Scientist: The target is a nuclear transport factor 2 family protein from Alphaproteobacteria: MDAEAVFRIEHACARLIRHYANLNDAGRWEDVADLYTEDAIFCRPSAPDEEIHGRAAILSSFLARPGRMTCHLVTNIVVDVASDREAAAFSRIVLYQADPAPDGPVARHTLAQPLIGTFTDRLVLLKAGWRFSERRGSLTIR

The starting binder is an antibody Fv: VH: EVQLVQSGAEVKKPGASVKVSCKASGYDIEDYGMYWVRQAPGQGLEWIGEISDSIDDQNFNEKFKSRATLTVDTSTSTAYLELSSLRSEDTAVYYCARLAGGQYWGQGTLVTVSS VL: DIQMTQSPSSLSASVGDRVTITCKASQNIRTFFAWFQQKPGKAPKGLIRSATTLQSGVPSRFSGSGSGTDFTLTISSLQPEDFATYYCQQSYGNTITFGQGTKVEIK

Predicted structure:
Amino acid sequence: MDAEAVFRIEHACARLIRHYANLNDAGRWEDVADLYTEDAIFCRPSAPDEEIHGRAAILSSFLARPGRMTCHLVTNIVVDVASDREAAAFSRIVLYQADPAPDGPVARHTLAQPLIGTFTDRLVLLKAGWRFSERRGSLTIR
Amino acid sequence: EVQLVQSGAEVKKPGASVKVSCKASGYDIEDYGMYWVRQAPGQGLEWIGEISDSIDDQNFNEKFKSRATLTVDTSTSTAYLELSSLRSEDTAVYYCARLAGGQYWGQGTLVTVSS
Amino acid sequence: DIQMTQSPSSLSASVGDRVTITCKASQNIRTFFAWFQQKPGKAPKGLIRSATTLQSGVPSRFSGSGSGTDFTLTISSLQPEDFATYYCQQSYGNTITFGQGTKVEIK
């Protein structure tokens, strides 16, 4: 593969990882699930050994979440490009959480420490763009 | 349920061409790439090439590059392998398989090349 | 030109045995690696993707390990239905190559 193709794929995959976090924080669960392949595997950072199989089950797990205000900061994104259609990635997540404010869009600081975790990802290129075939979370600091 | 259903066995003479079909169901054929593999009697698996129509990409094993043509007809959800200038050593079972996101294979198509 | 070399080329084992098959890549392929099972007269069947990820419906006695150049398929307790030929595959780069196969025979 030439260097320009590698750079373009790295950019697209990194964008997907950042976009995922933004959709997640917006509570747009169907849009988050659509970033997975049909038979993808997801492991929550809080339960890294529990594999959730398939887009439908992944969506169901998001819909079952209690209502919270979240802010996912994504950093240290490294993408390993394998081919025109396949890549792997690592990223680090800093997660701030709060309960929803009673009368406004801005949540109050909860004094809770942020959660620090990682995602290890597999990505494939479909007609609609890059999608996660695997997204495996883990916590580092709780 | 994902299924790949291939066309029936073929008997060809040396110098002829064969076109093997692979009909996909249970998913949108445009979403995943398709690759083709053959297996000569009593031998291992040999990759022929792949087509990922959604990214305008085709890649071939150099051995087959001049003789193999890969196409996808999205209206019929069917992928095709055409192999020209057949020789007796092209006698094999030919498989289609879906790339990435899962491991799905067609049932195979026996192509026999004999005089 | 990534070559995949399997060991052994064949083996015989009894029901209940632990079986290990190895595959070596000629260069670092990270975890862009898969294992397949093929029974006589049948198409290959995916067992493991991404070096370690078990495909849906594959029994938990199968496991994969390794990264980089050295990969291992383990069957923890061989069953009669595991008589088959096993192939490794790399998908690093725009070419796909298979190992030569390992035939597992049940005594």
């Amino acid at each position: 593969m030439d260097a320009e193709a590698v750079f373009r794929i790295e950019h697209a995959c990194a964008r997907l990882i950042r976009h995922y976090a933004n959709l997640n924080d917006a509570g747009r669960w169907e849009d988050v699930a659509d970033l997975y392949t049909e038979d993808a595997i997801f492991c929550r950072p809080s339960a890294p050994d529990e594999e959730i199989h398939g887009r439908a089950a992944i969506l169901s797990s998001f819909l079952a979440r209690p209502g919270r205000m979240t802010c996912h900061l994504v950093t240290n994104i490294v993408v390993d490009v394998a081919s025109d259609r396949e890549a792997a990635a690592f990223s680090r997540i800093v997660l701030y959480q709060a309960d929803p404010a009673p009368d406004g869009p801005v949540a109050r600081h909860t004094l809770a420490q942020p959660l620090i975790g990682t995602f290890t990802d597999r990505l494939v290129l479909l007609k609609a763009g890059w999608r996660f075939s695997e997204r495996r979370g883990s916590l580092t600091i709780r | 349920e994902v299924q790949l259903v291939q066309s029936g066995a073929e008997v060809k003479k040396p110098g002829a061409s064969v076109k093997v079909s692979c009909k996909a169901s249970g998913y949108d054929i445009e979403d995943y790439g398709m690759y083709w593999v053959r297996q000569a009697p009593g031998q291992g698996l040999e990759w022929i090439g792949e087509i990922s129509d959604s990214i305008d990409d085709q890649n071939f094993n150099e051995k087959f590059k001049s003789r193999a043509t890969l196409t996808v007809d999205t209206s019929t959800s069917t992928a095709y392998l055409e192999l020209s200038s057949l020789r007796s050593e092209d006698t094999a079972v030919y498989y289609c398989a879906r790339l990435a996101g899962g491991q799905y294979w067609g049932q195979g198509t026996l192509v026999t090349v004999s005089s | 030109d990534i070559q995949m070399t399997q060991s052994p080329s064949s083996l015989s084992a009894s029901v209940g045995d632990r079986v290990t098959i190895t595959c070596k890549a000629s260069q670092n392929i990270r975890t862009f690696f898969a294992w397949f099972q093929q029974k006589p007269g049948k198409a290959p069947k995916g067992l493991i993707r991404s070096a370690t990820t078990l495909q849906s419906g594959v029994p938990s006695r199968f496991s994969g390990s390794g990264s980089g150049t050295d990969f291992t398929l383990t069957i923890s307790s061989l069953q009669p239905e595991d008589f088959a030929t096993y192939y490794c595959q790399q998908s690093y780069g725009n070419t796909i190559t298979f190992g030569q196969g390992t035939k597992v025979e049940i005594k």

Where does it sit?

Colleague: Across target strands and loops, around D39, A82 to A88, R122 to K127, and E134. Binder residues carry HC or LC for heavy or light chain, unprefixed residues are the target's, and numbering is sequential along each chain. The structures and outcomes are all predictions, so real binding may differ.

Scientist: The first step is LC S50I, at a serine that hydrogen-bonds to E134. Does it outperform the starting sequence?

Colleague: No, it is predicted to do far worse. No reliable pose emerges, but isoleucine cannot make that bond and may crowd a polar spot.

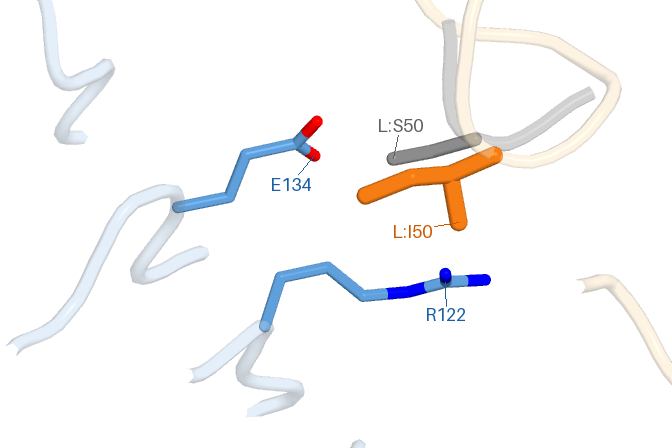
LC S50I near R122 and E134, with the old side chain gray, the new one orange and target residues blue. Throughout, dashed lines are the polar contacts of just the one model drawn; a bond that most other predictions lack is treated as absent in the text.

Scientist: HC L99 packs against R85. Does HC L99D weaken or strengthen binding?

Colleague: Neither; predicted binding is steady. The aspartate forms a salt bridge with R85, perhaps offset by lost packing, including HC A100 against V124.

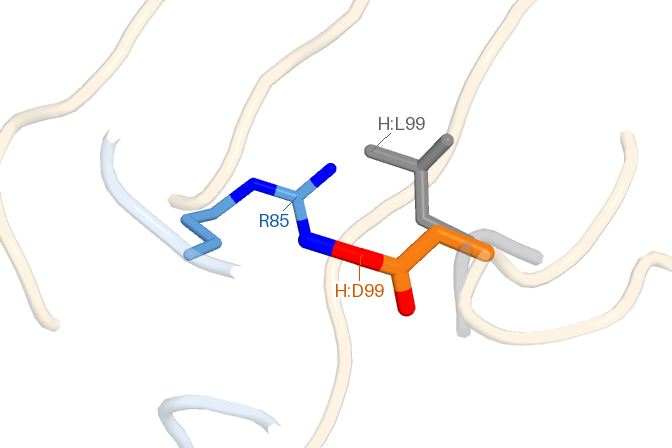
HC L99D beside target R85.

Scientist: HC D31 grazes L126 and K127, and HC G101 grazes D39. Would HC D31S with HC G101R compromise the hold?

Colleague: Yes, the modelled hold loosens. The serine stays peripheral, while the arginine rests against D39 and bonds to its backbone. Those contacts don't explain the decline, and neither mutation can be singled out.

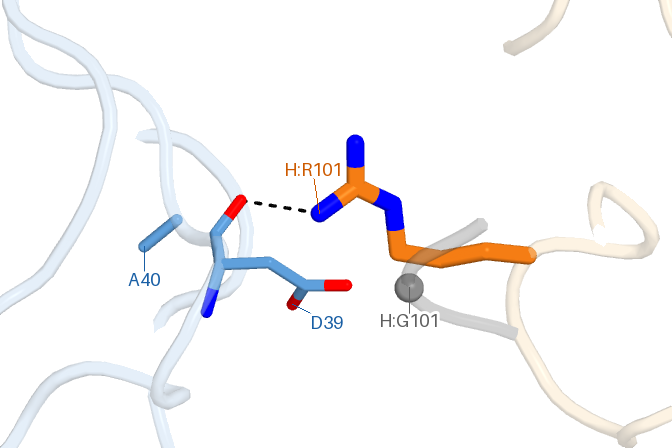
HC G101R near target D39 and A40.

Scientist: HC R98L removes a salt bridge with D39. Is it fair to say it beats the parent sequence?

Colleague: No, predicted performance is on par. The leucine finds no lasting contact, but LC R49 picks up a salt bridge with D39, which may compensate.

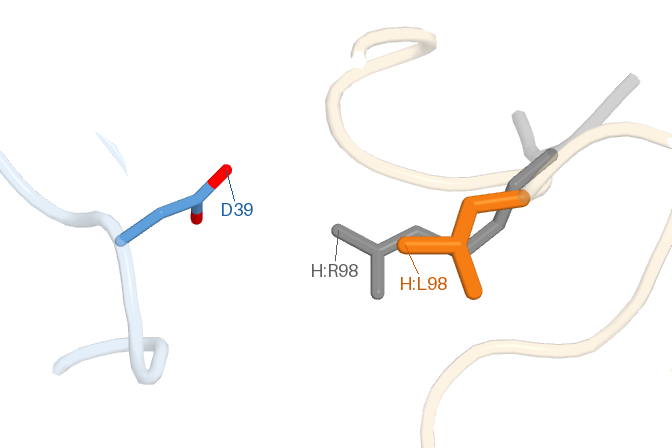
HC R98L near target D39.

Scientist: LC Q55 has no stable target contact. Does LC Q55E weaken or strengthen binding?

Colleague: It strengthens predicted binding and joins the parent sequence. The glutamate has no stable contact either, so the cause is unclear. Elsewhere, R85 trades HC E50 for the backbones of HC E30 and HC D31, and HC D31 settles against L126.

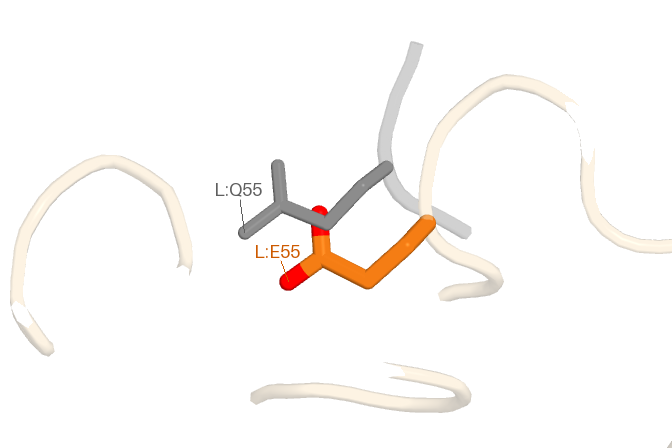
LC Q55E, with no target residue close enough to draw.

Scientist: HC I55 now touches R85, and LC F32 lies against D80, A82, A87, A88 and R122. Would HC I55E with LC F32Y compromise the hold?

Colleague: Yes, severely, by the prediction, and there is no trustworthy pose. The added hydroxyl may fit poorly among the alanines, but either mutation could be responsible.

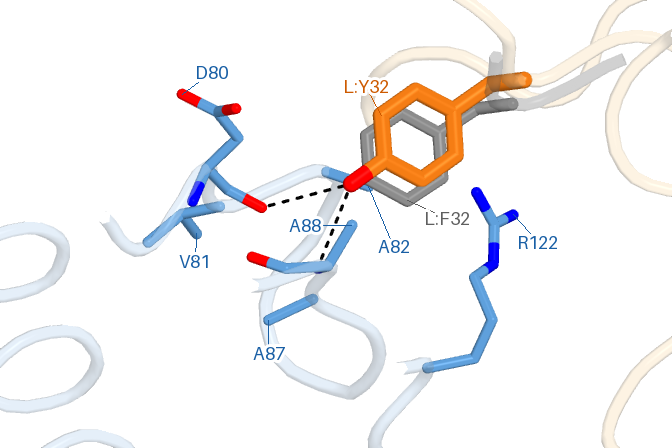
LC F32Y among target D80, V81, A82, A87, A88 and R122.

Scientist: LC N94 touches S83 and hydrogen-bonds to D84's backbone and side chain. Does LC N94T outperform the parent sequence?

Colleague: No, it is expected to underperform. Threonine keeps none of those contacts, probably because it lacks the reach of asparagine's amide.

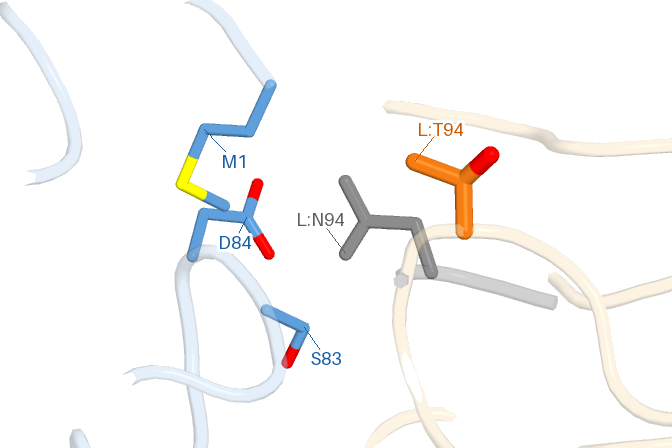
LC N94T near target M1, S83 and D84.

Scientist: HC S54 hydrogen-bonds to R85. Is binding weaker or stronger with HC S54V?

Colleague: Neither, as modelled. The pose shifts and valine packs along L125, L126 and K127, while the HC E30 and HC D31 backbones release R85. Gains and losses plausibly cancel, and the parent sequence stays.

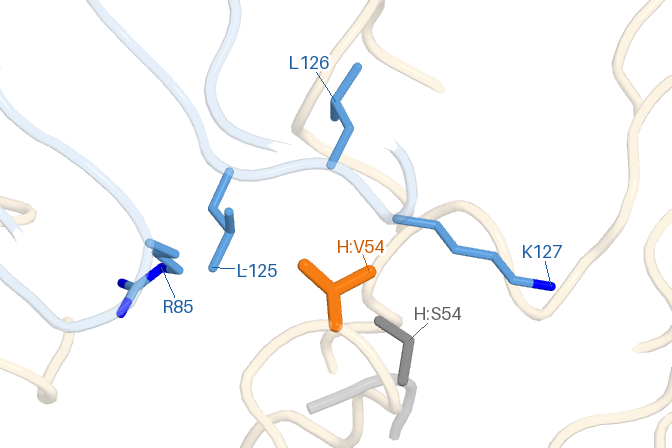
HC S54V near target R85, L125, L126 and K127.

Scientist: This step pairs LC F32Y, on the patch around A82 and R122, with LC N94T, at the S83 and D84 contact. Would the hold suffer?

Colleague: Yes, the predicted loss is large, with no dependable pose. LC N94T alone costs less, which suggests the tyrosine adds harm.

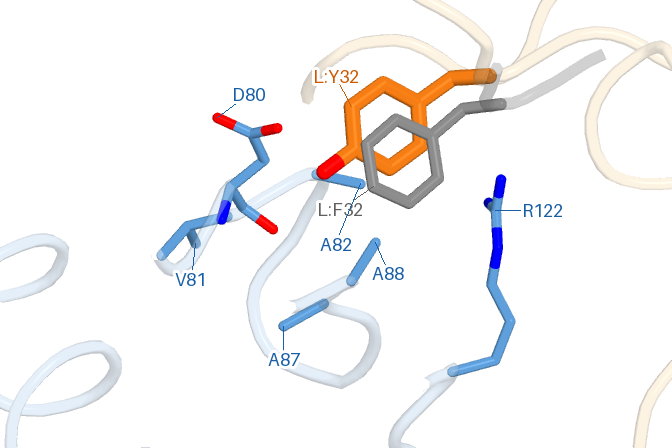
LC F32Y overlaid on the earlier pose, near target D80, A82, A87, A88 and R122.

Scientist: HC A100 touches E86. Is it correct to say HC A100L outperforms the parent sequence?

Colleague: Yes, it is predicted to, and it is carried forward. Leucine spans R85, E86 and V124, probably filling space that alanine leaves open. HC E50 also regains its salt bridge with R85.

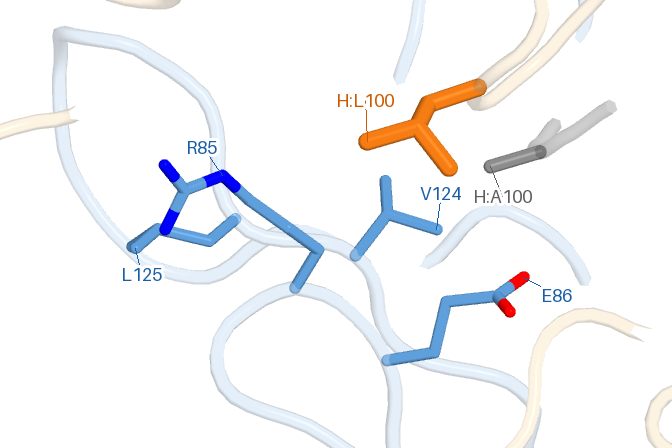
HC A100L near target R85, E86, V124 and L125.

Scientist: LC N94 still touches S83 and bonds to D84. Does LC N94Y weaken or strengthen binding?

Colleague: It greatly weakens computed binding. Tyrosine leaves that loop and leans on M1. As with threonine, losing the D84 bonds is the likely cost, perhaps compounded here by bulk.

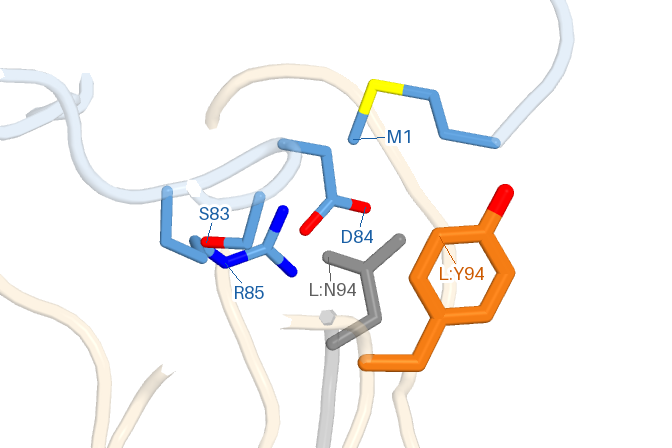
LC N94Y near target M1, S83, D84 and R85.

Scientist: HC I55 now lacks a persistent contact, while LC R30 packs against D80 and forms a salt bridge with it. Would HC I55L with LC R30K compromise the hold?

Colleague: Unlikely; the hold is expected to tighten, and both enter the parent sequence. Leucine reaches L125, lysine only brushes D80, and HC Y104 gains a hydrogen bond to E38. The new packing may help, but the credit belongs to the pair.

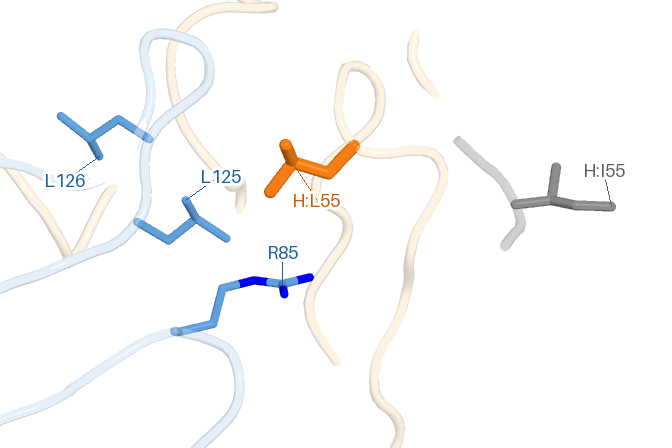
HC I55L near target R85, L125 and L126.

Scientist: HC D31 bonds to K127 backbone to backbone, and LC Y92 rests on A82. Does HC D31G with LC Y92N outperform the parent sequence?

Colleague: No, it underperforms in the prediction. Glycine keeps the backbone bond, but asparagine hardly reaches A82, and LC F32 loses R122. Reduced packing may be responsible, though glycine's flexibility could also matter.

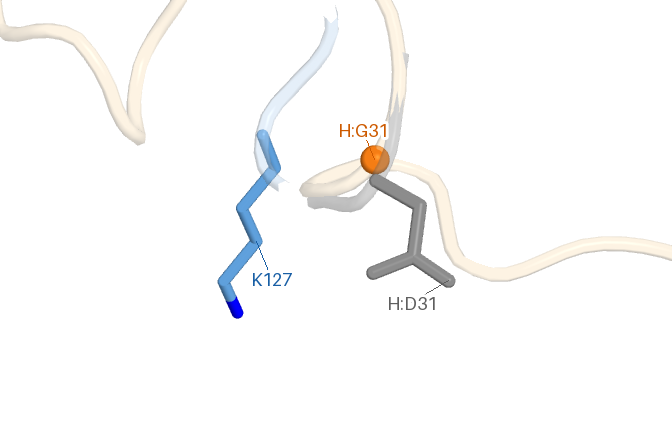
HC D31G beside target K127.

Scientist: HC R98 now forms a salt bridge with E38. Does HC R98M weaken or strengthen binding?

Colleague: It sharply weakens predicted binding. Methionine has no lasting contact, and HC E30 and HC D31 lose contacts with K127. Since leucine is tolerated in the starting sequence, the arginine's value seems to depend on context, possibly on pairing with E38.

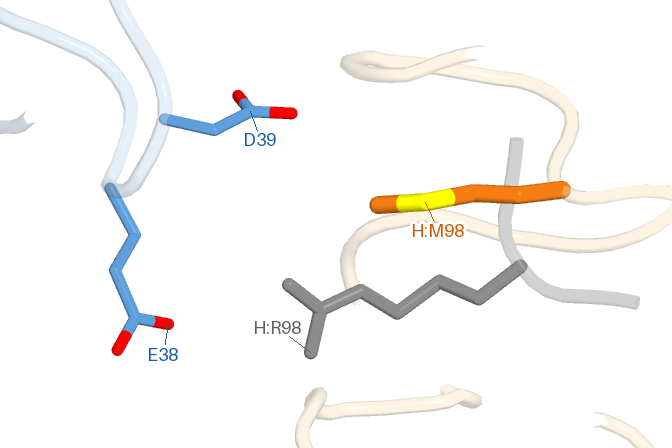
HC R98M near target E38 and D39.

Scientist: LC F32 covers A82, E86, A87, A88 and R122. Would LC F32L compromise the hold?

Colleague: Yes, the modelled hold is far weaker. Leucine keeps only A82 and E86, and LC T31 loses its backbone bond to R122. The patch seems to need the broad, flat ring.

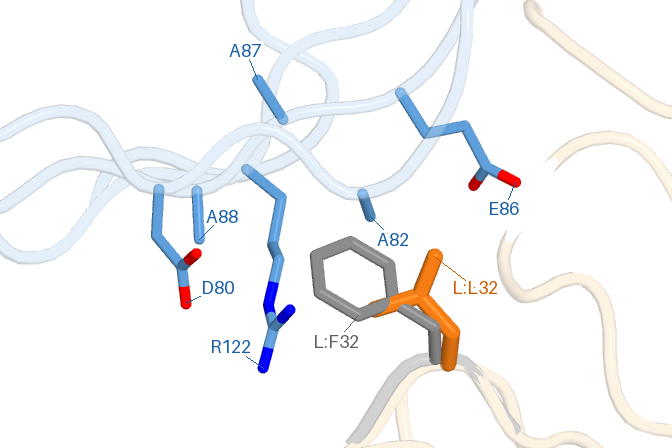
LC F32L among target D80, A82, E86, A87, A88 and R122.

Scientist: Which design comes out best overall?

Colleague: The one carrying LC Q55E, HC A100L, HC I55L and LC R30K, predicted to be far better than the start, with a confidently modelled interface: VH: EVQLVQSGAEVKKPGASVKVSCKASGYDIEDYGMYWVRQAPGQGLEWIGEISDSLDDQNFNEKFKSRATLTVDTSTSTAYLELSSLRSEDTAVYYCARLLGGQYWGQGTLVTVSS VL: DIQMTQSPSSLSASVGDRVTITCKASQNIKTFFAWFQQKPGKAPKGLIRSATTLESGVPSRFSGSGSGTDFTLTISSLQPEDFATYYCQQSYGNTITFGQGTKVEIK

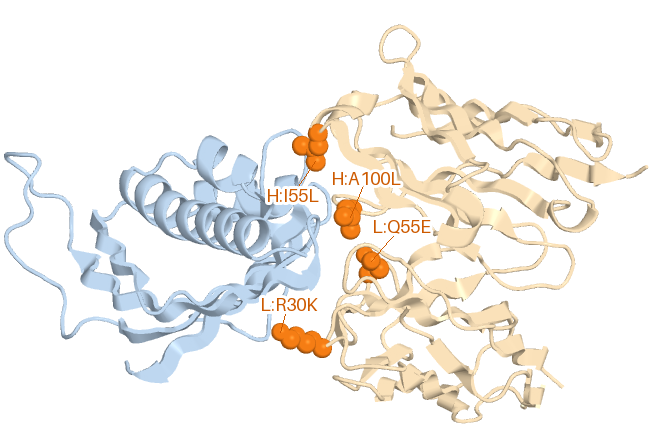
The whole final complex, with the target pale blue, the binder pale orange and side chains that differ from the start as orange spheres.

Scientist: So what does this target want from a binder?

Colleague: The predictions favor phenylalanine at LC 32 over the alanine-rich patch, asparagine at LC 94 bonding to D84, and a small polar serine at LC 50 facing E134. They favor leucine at HC 100 against E86 and V124, and arginine at HC 98 when it pairs with E38. Glutamate at LC 55 helps for unclear reasons. Leucine at HC 55, lysine at LC 30 and tyrosine at LC 92 have support only from paired mutations.

They argue against shrinking LC F32 or, less certainly, adding a hydroxyl to it, and against giving up the hydrogen bonds of LC S50 and LC N94 for branched or bulky side chains.